The target is a DUF5615 domain-containing protein from Alphaproteobacteria: MRFVVDANLPPDIADWLRSRGHDAVAVRDLGLRESPDGPIWDAALARGAVVITKDADFAMWALSRDPAPRIVWLRTGNLRRRAQLEHLDKVWLSVLNRLANDAPIVEVW

The starting binder is a nanobody (VHH), numbered sequentially along its chain: QVQLVESGGGLVQAGGSLRLSCGASGTSLRVIITGWYRQASGKQRELVASILDDGRTYYADSVKGRFTISRDNAKNTVYLQMNSLKPEDTAVYYCKALIYAGGRTEYYWGQGTQVTVSS

The predicted pose of the binder on its target:
């Protein structure tokens, strides 16, 4: 599966996704680190990628924009890098199942 | 079976007020995001206001300061208070919600409610 990891998340998340066999890229590796969310949204659509973000603005944009990428919305608050990866590891199979069932947004708490 | 039902539309004089309601019904549902949209005759549907389950809100510039979106979690109902109404606000108003129910997360639309603002 293809993923775009938002700039406010550790780029280690993209590395972790690749280690699990996914095609993942961090926004900062696309030269979009300082970009508004619009170019990030467009990059995800162009790549056929799911967006991983903490930003509620992506979830709100999904209401009004068509087409929209699928979104994994991290609602865990501000976790340290290692804690964020450990939490994703615990829930990852559930996230993939939700995406496979065509969920437009998958919340992670 | 999840349903969204709008109510509260009608005819009102310019400068008047209306309150729209969007009620979500169904078994074991959680409403994640709700948006109010409007579609004027011959125009594309546009987002007017939205609210997250944590209370965070967003408004279109054309309605800021006049419209207020709010939610009653106990009733699974979202409201749009529309004040200082103008003829330009005349449209069919729709609610759209992202709802988790029965292991699935999906968008649902209401049927729409007409708002007509006369001069």
């Amino acid at each position: 599966m293809r993923f775009v990891v938002d700039a406010n998340l550790p780029p280690d998340i993209a590395d972790w996704l690749r280690s699990r066999g996914h095609d993942a890229v961090a926004v900062r590796d696309l030269g979009l680190r300082e970009s508004p969310d619009g170019p990030i949204w467009d990059a995800a659509l162009a790549r056929g990628a799911v967006v991983i973000t903490k930003d509620a603005d992506f979830a709100m944009w999904a209401l009004s924009r068509d087409p929209a990428p699928r979104i994994v919305w991290l609602r865990t608050g501000n976790l340290r890098r290692r804690a964020q990866l450990e939490h994703l590891d615990k829930v990852w199979l559930s996230v993939l199942n939700r995406l496979a069932n065509d969920a437009p947004i998958v919340e992670v708490w | 079976q999840v349903q969204l039902v709008e109510s509260g539309g009608g005819l009102v004089q310019a400068g008047g007020s209306l309150r729209l309601s969007c009620g979500a019904s169904g078994t074991s549902l959680r409403v994640i995001i709700t948006g109010w949209y409007r579609q004027a005759s011959g125009k594309q549907r546009e987002l007017v206001a939205s609210i997250l389950d944590d209370g965070r809100t967003y408004y279109a510039d054309s309605v800021k300061g006049r419209f207020t979106i709010s939610r009653d979690n106990a009733k699974n109902t979202v409201y749009l208070q529309m004040n200082s109404l103008k003829p330009e606000d005349t449209a069919v108003y729709y609610c759209k919600a992202l709802i988790y129910a029965g292991g699935r997360t999906e968008y649902y639309w209401g049927q729409g409610t007409q708002v007509t603002v006369s001069s």

The site spans a helical stretch of the target carrying A59, M60, A62, L63 and S64, strand residues W73, I105 and E107, and nearby R75, R98, N101 and P104. Binder I33, Y37 and Y107 gather around target L63, binder L52 rests on target M60 and W73, and binder R30 and D53 form salt bridges with target E107 and R75, respectively. All structures and binding outcomes here are predictions from modeling, not measurements. Each mutant is built on, and compared with, the incumbent, the best design so far.

## Mutant 1

What does G35S/R56Y/Y58S do to the starting nanobody? Computed binding goes down sharply. Binder G35, R56 and Y58 only graze target L63, A56 and M60, respectively, yet the mutant has no reliable pose. Those light contacts do not explain the loss.

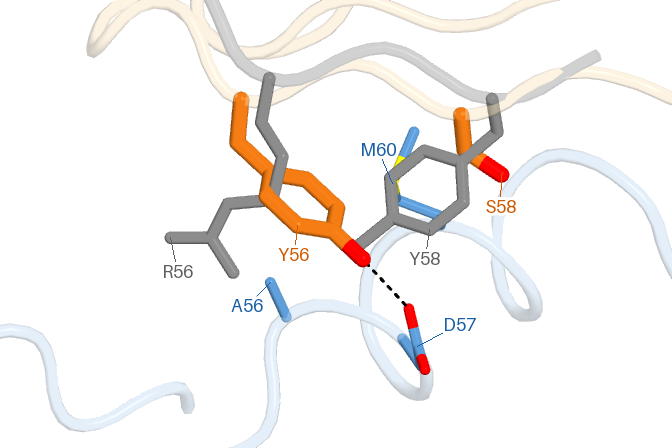
R56Y and Y58S near target A56, D57 and M60, with old side chains gray, new ones orange and target residues blue. In every panel, a dashed line is a polar contact in that particular model; the text counts only contacts that most of the models share.

## Mutant 2

How does S50D/L52T/Y58A fare in CDR2? It is a far poorer predicted binder, and cannot be placed with confidence. Binder L52 packs against target M60 and W73, with S50 at the edge of M60 and L63. Shrinking the leucine and putting a charge beside this greasy surface could both be costly, as could losing the Y58 ring.

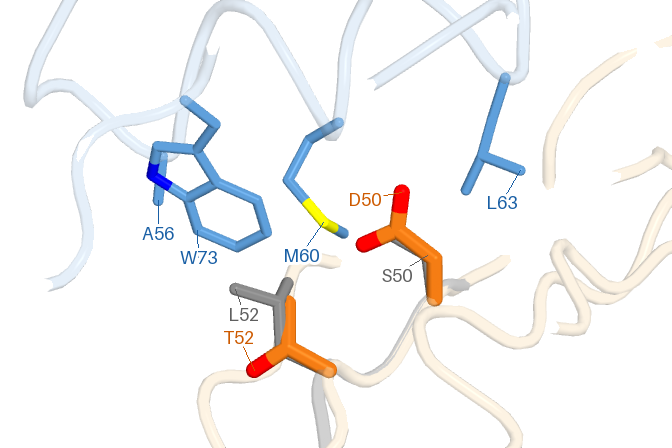
L52T and S50D overlaid on the incumbent's pose, with target A56, M60, L63 and W73.

## Mutant 3

What follows from I32Y/T34Y/G103Q? Computed binding drops steeply, and the pose becomes uncertain. Binder I32 lies against target E107, T34 skims target L63, and G103 has no steady partner. Two bulky rings in CDR1 may not fit where compact, branched side chains sit.

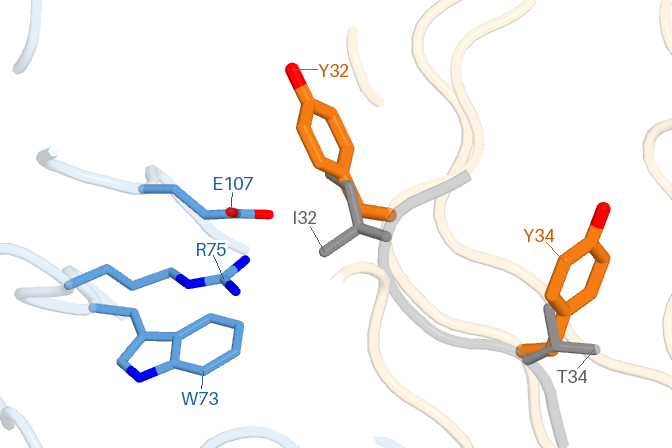
I32Y and T34Y with target W73, R75 and E107.

## Mutant 4

What about R30S/I32L? This is a much poorer predicted binder, lacking a dependable pose. Both binder positions meet target E107, R30 through a salt bridge and I32 through packing. Serine cannot supply the charge, a plausible cause, though leucine's different shape may also matter.

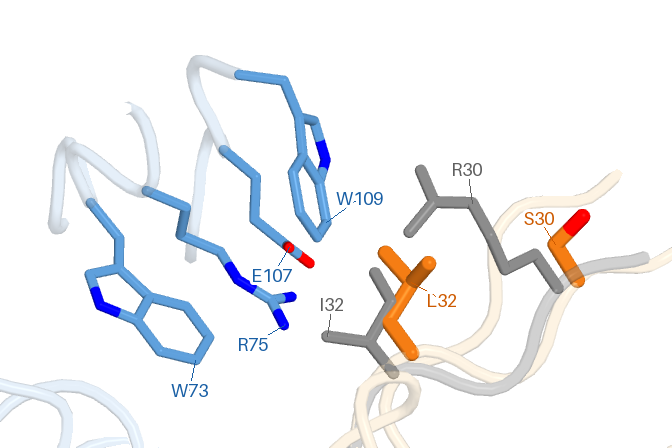
I32L and R30S with target W73, R75, E107 and W109.

## Mutant 5

Where does S28G/D54T/R104E lead? Computed binding goes up, and this mutant becomes the incumbent. Binder R104 only brushes target N101, whereas E104 hydrogen-bonds to it. An acid may also suit the neighborhood of positively charged target R98.

Binder position 28 still has no steady contact, and 54 still grazes target R75. The unchanged binder R56, however, gains a salt bridge to target D57 and packing on M60. The credit belongs to the three swaps together.

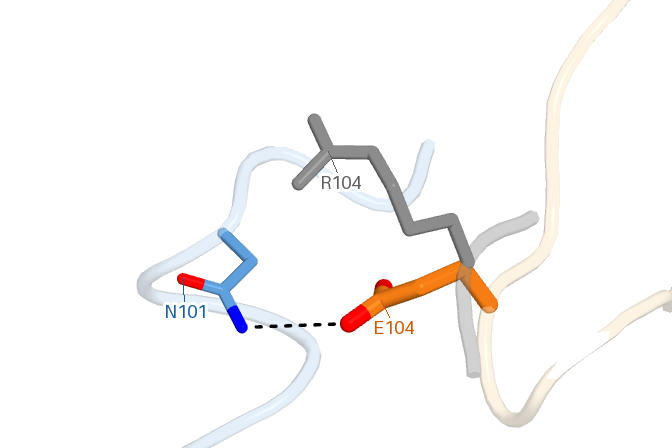
R104E beside target N101.

## Mutant 6

How does the new incumbent respond to T34V/L52R/Y100H? Computed binding falls a long way, with no trustworthy pose. Arginine brings a charge to where binder L52 covers target M60 and W73, probably a poor match. The mutant also alters binder Y100, which leans on target R98, and T34, at the fringe of target L63.

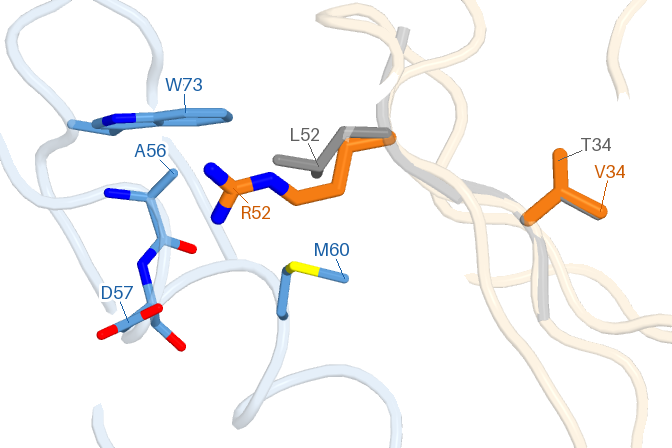
L52R and T34V overlaid on the incumbent's pose, with target A56, D57, M60 and W73.

## Mutant 7

What is the effect of D53E/Y58W? The mutant is a far poorer predicted binder whose placement is unresolved. Binder D53 pairs with target R75 while sitting close to the like-charged target E107, so a longer acid could upset a tight arrangement. Tryptophan also adds bulk where binder Y58 just reaches target M60.

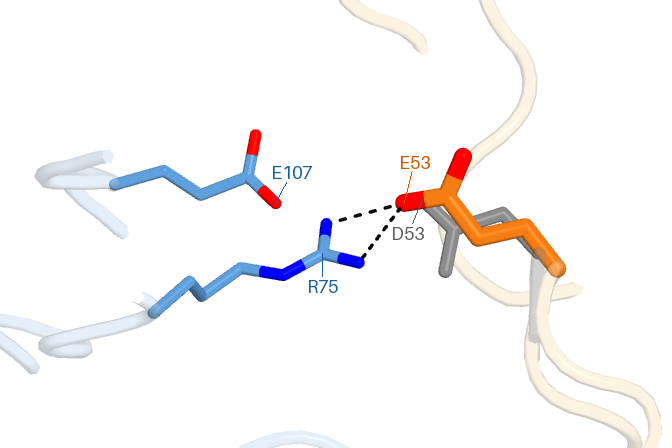
D53E with target R75 and E107.

## Mutant 8

And G35H/K96E? Computed binding goes down heavily, and no convincing pose emerges. Binder K96 packs against target L63 and hydrogen-bonds to its backbone, a bond that glutamate cannot donate. Histidine at binder position 35 may also crowd the same leucine.

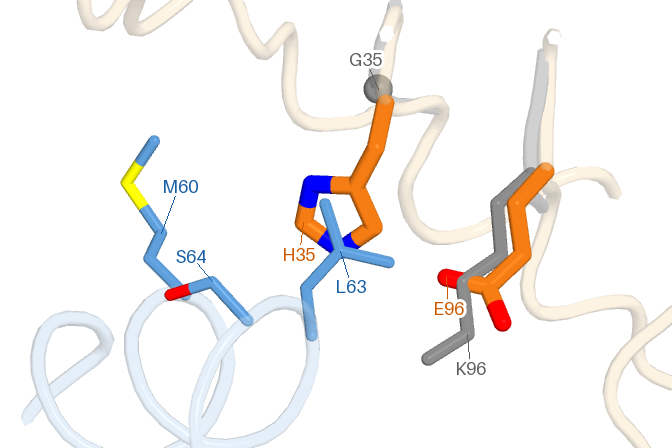
K96E and G35H overlaid on the incumbent's pose, with target M60, L63 and S64.

## Mutant 9

What happens with R30Y/D53N/K96D? Predicted binding is much weaker, and the docking is uncertain. The swaps remove the charges behind binder R30's bridge to target E107 and binder D53's bridge to target R75, along with the lysine that holds target L63. Any of these could account for the loss.

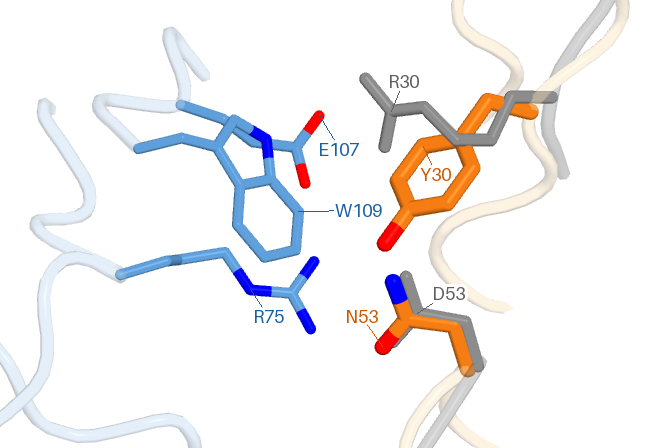
D53N and R30Y overlaid on the incumbent's pose, with target R75, E107 and W109.

## Mutant 10

How does R30S/D53H/Y107R compare? It is a far poorer predicted binder, without a settled pose. Both CDR1 and CDR2 lose a salt-bridging residue. Binder Y107, which bonds to the backbone of target A62 and packs on L63 and P104, also becomes a charged residue among largely nonpolar neighbors.

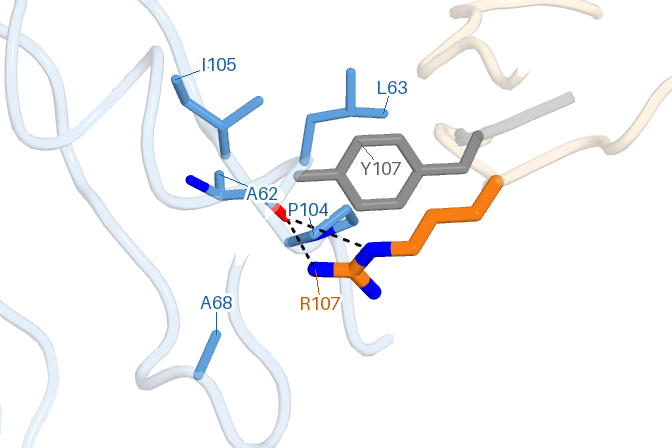
Y107R with target A62, L63, A68, P104 and I105.

## Mutant 11

What comes of R30H/D53Q/E104Y? Computed binding plunges, leaving no credible pose. Histidine and glutamine can hydrogen-bond, but are unlikely to reproduce the charge pairing with target E107 and R75. Binder E104, the partner of target N101, is replaced too, so the blame cannot be divided.

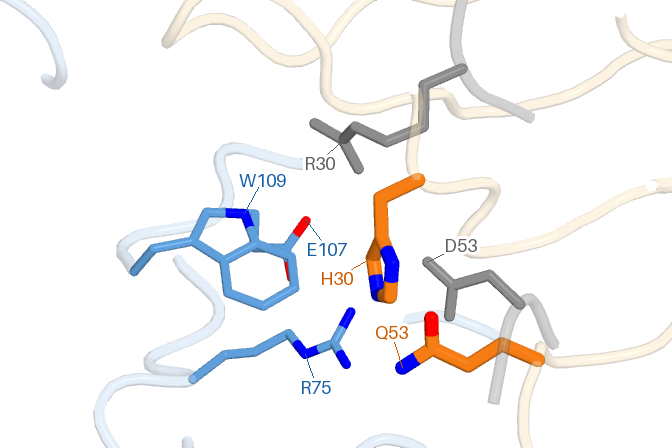
D53Q and R30H with target R75, E107 and W109.

## Mutant 12

What does E104D/Y107A do in CDR3? Computed binding stays about level, and the incumbent is kept. Binder D104 trades the hydrogen bond to target N101 for packing and a salt bridge with target R98, while binder A107 loses all of the tyrosine's steady contacts.

Binder L98 picks up target A62 and L63, binder I33 shifts from target A59 to M60, and binder L47 leaves target S64. Gains may offset losses, but the tyrosine is evidently dispensable in this combination.

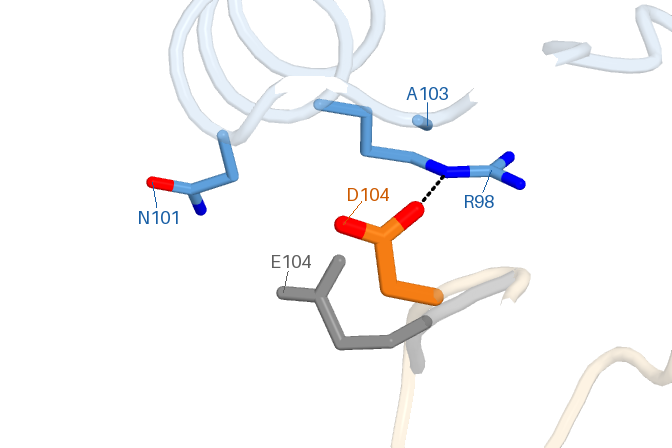
E104D with target R98, N101 and A103.

## Mutant 13

What is the result of S50A/Y100Q? Computed binding goes down by a wide margin. Binder A50 grazes target M60 and L63 just as serine does, but Q100 hardly reaches target R98, against which the tyrosine packs. Binder R56 also loses its packing on target M60, while binder Y58 gains packing there and Y37 on target L63. Losing the ring beside the arginine is a plausible cause, though not an isolated one.

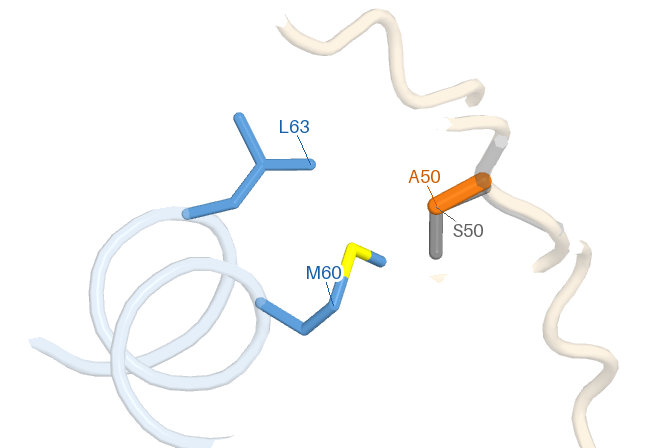
S50A with target M60 and L63.

## Mutant 14

How does R30E/Y100M/E104V turn out? It is a much poorer predicted binder, with its pose in doubt. Binder E30 would face target E107 with a like charge, turning attraction into repulsion. CDR3 also gives up the ring on target R98 and the hydrogen bond to target N101.

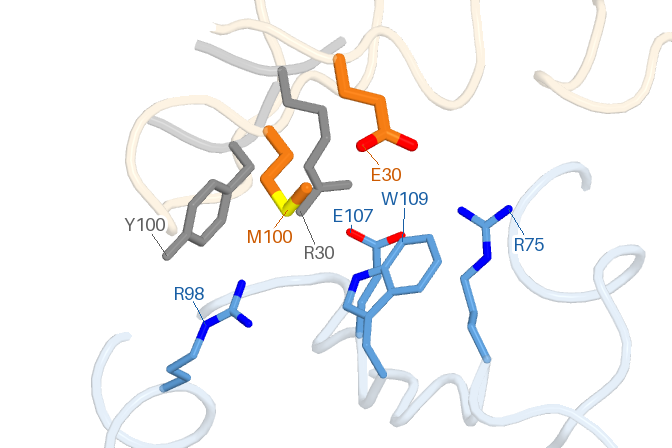
R30E and Y100M with target R75, R98, E107 and W109.

## Mutant 15

What about Y58H/E106G? This is a better predicted binder, and it takes over as the incumbent. Binder position 58 touches target M60 only lightly before and after, as does binder 106 with target P104, so these contacts do not explain the gain. Glycine might let CDR3 settle differently: in this design, binder E104 packs against target R98 and forms a salt bridge with it.

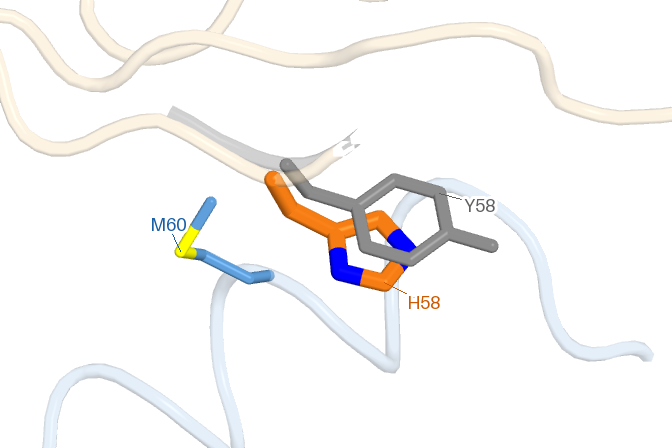
Y58H beside target M60.

## Mutant 16

How does this incumbent take G35M/E104Y? Computed binding goes down sharply, and the model finds no firm pose. Tyrosine cannot keep binder E104's salt bridge to target R98. Methionine also puts a long side chain where binder G35 has none, next to target L63, and may not have room.

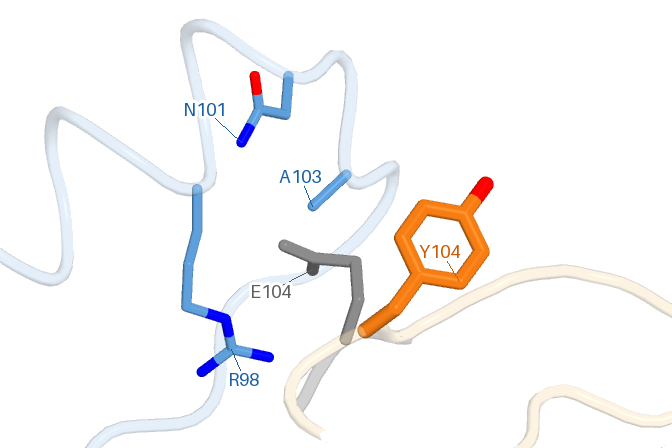
E104Y overlaid on the incumbent's pose, with target R98, N101 and A103.

## Mutant 17

What do the swaps T54N/T105S bring? The mutant is a far poorer predicted binder. Binder N54 loses threonine's slight contact with target R75. Binder S105 keeps the hydrogen bond to the backbone of target I105 and adds one to target R98, while binder L52 and R56 gain packing on target W73 and A56, respectively. These contacts leave the large drop unexplained.

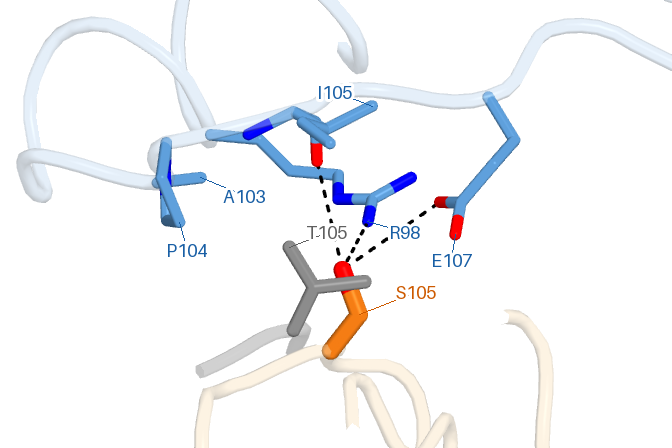
T105S with target R98, A103, P104, I105 and E107.

## What the target wants

The best design is mutant 15, which carries S28G/D54T/Y58H/R104E/E106G and is a far better predicted binder than the start, with a confidently modeled interface: QVQLVESGGGLVQAGGSLRLSCGASGTGLRVIITGWYRQASGKQRELVASILDTGRTHYADSVKGRFTISRDNAKNTVYLQMNSLKPEDTAVYYCKALIYAGGETGYYWGQGTQVTVSS

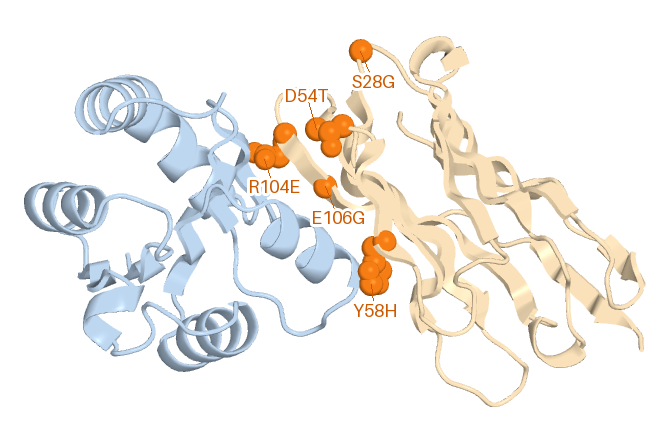
The whole final complex, with the target pale blue, the binder pale orange and side chains that differ from the start as orange spheres.

Since every mutant combines swaps, preferences at single positions are inferences. The predictions favor matched charges: binder R30 for target E107, D53 for target R75, R56 for target D57, and an acid at binder 104 for target R98. Every mutant that replaces R30 or D53 is a much poorer predicted binder.

They also favor nonpolar cover, with binder I33 on target A59 and L63, L52 on target M60, L98 on target I105, and I32 against target E107. Binder Y37, K96, T105 and Y107 hydrogen-bond to the target's backbone, although Y107 can give way to alanine alongside E104D. Keeping binder Y100 and the threonines at 54 and 105 is the safer choice.

The predictions argue against any side chain at binder position 35, charges at 50 or 52, an acid at 30 or 96, and tyrosine or valine at 104.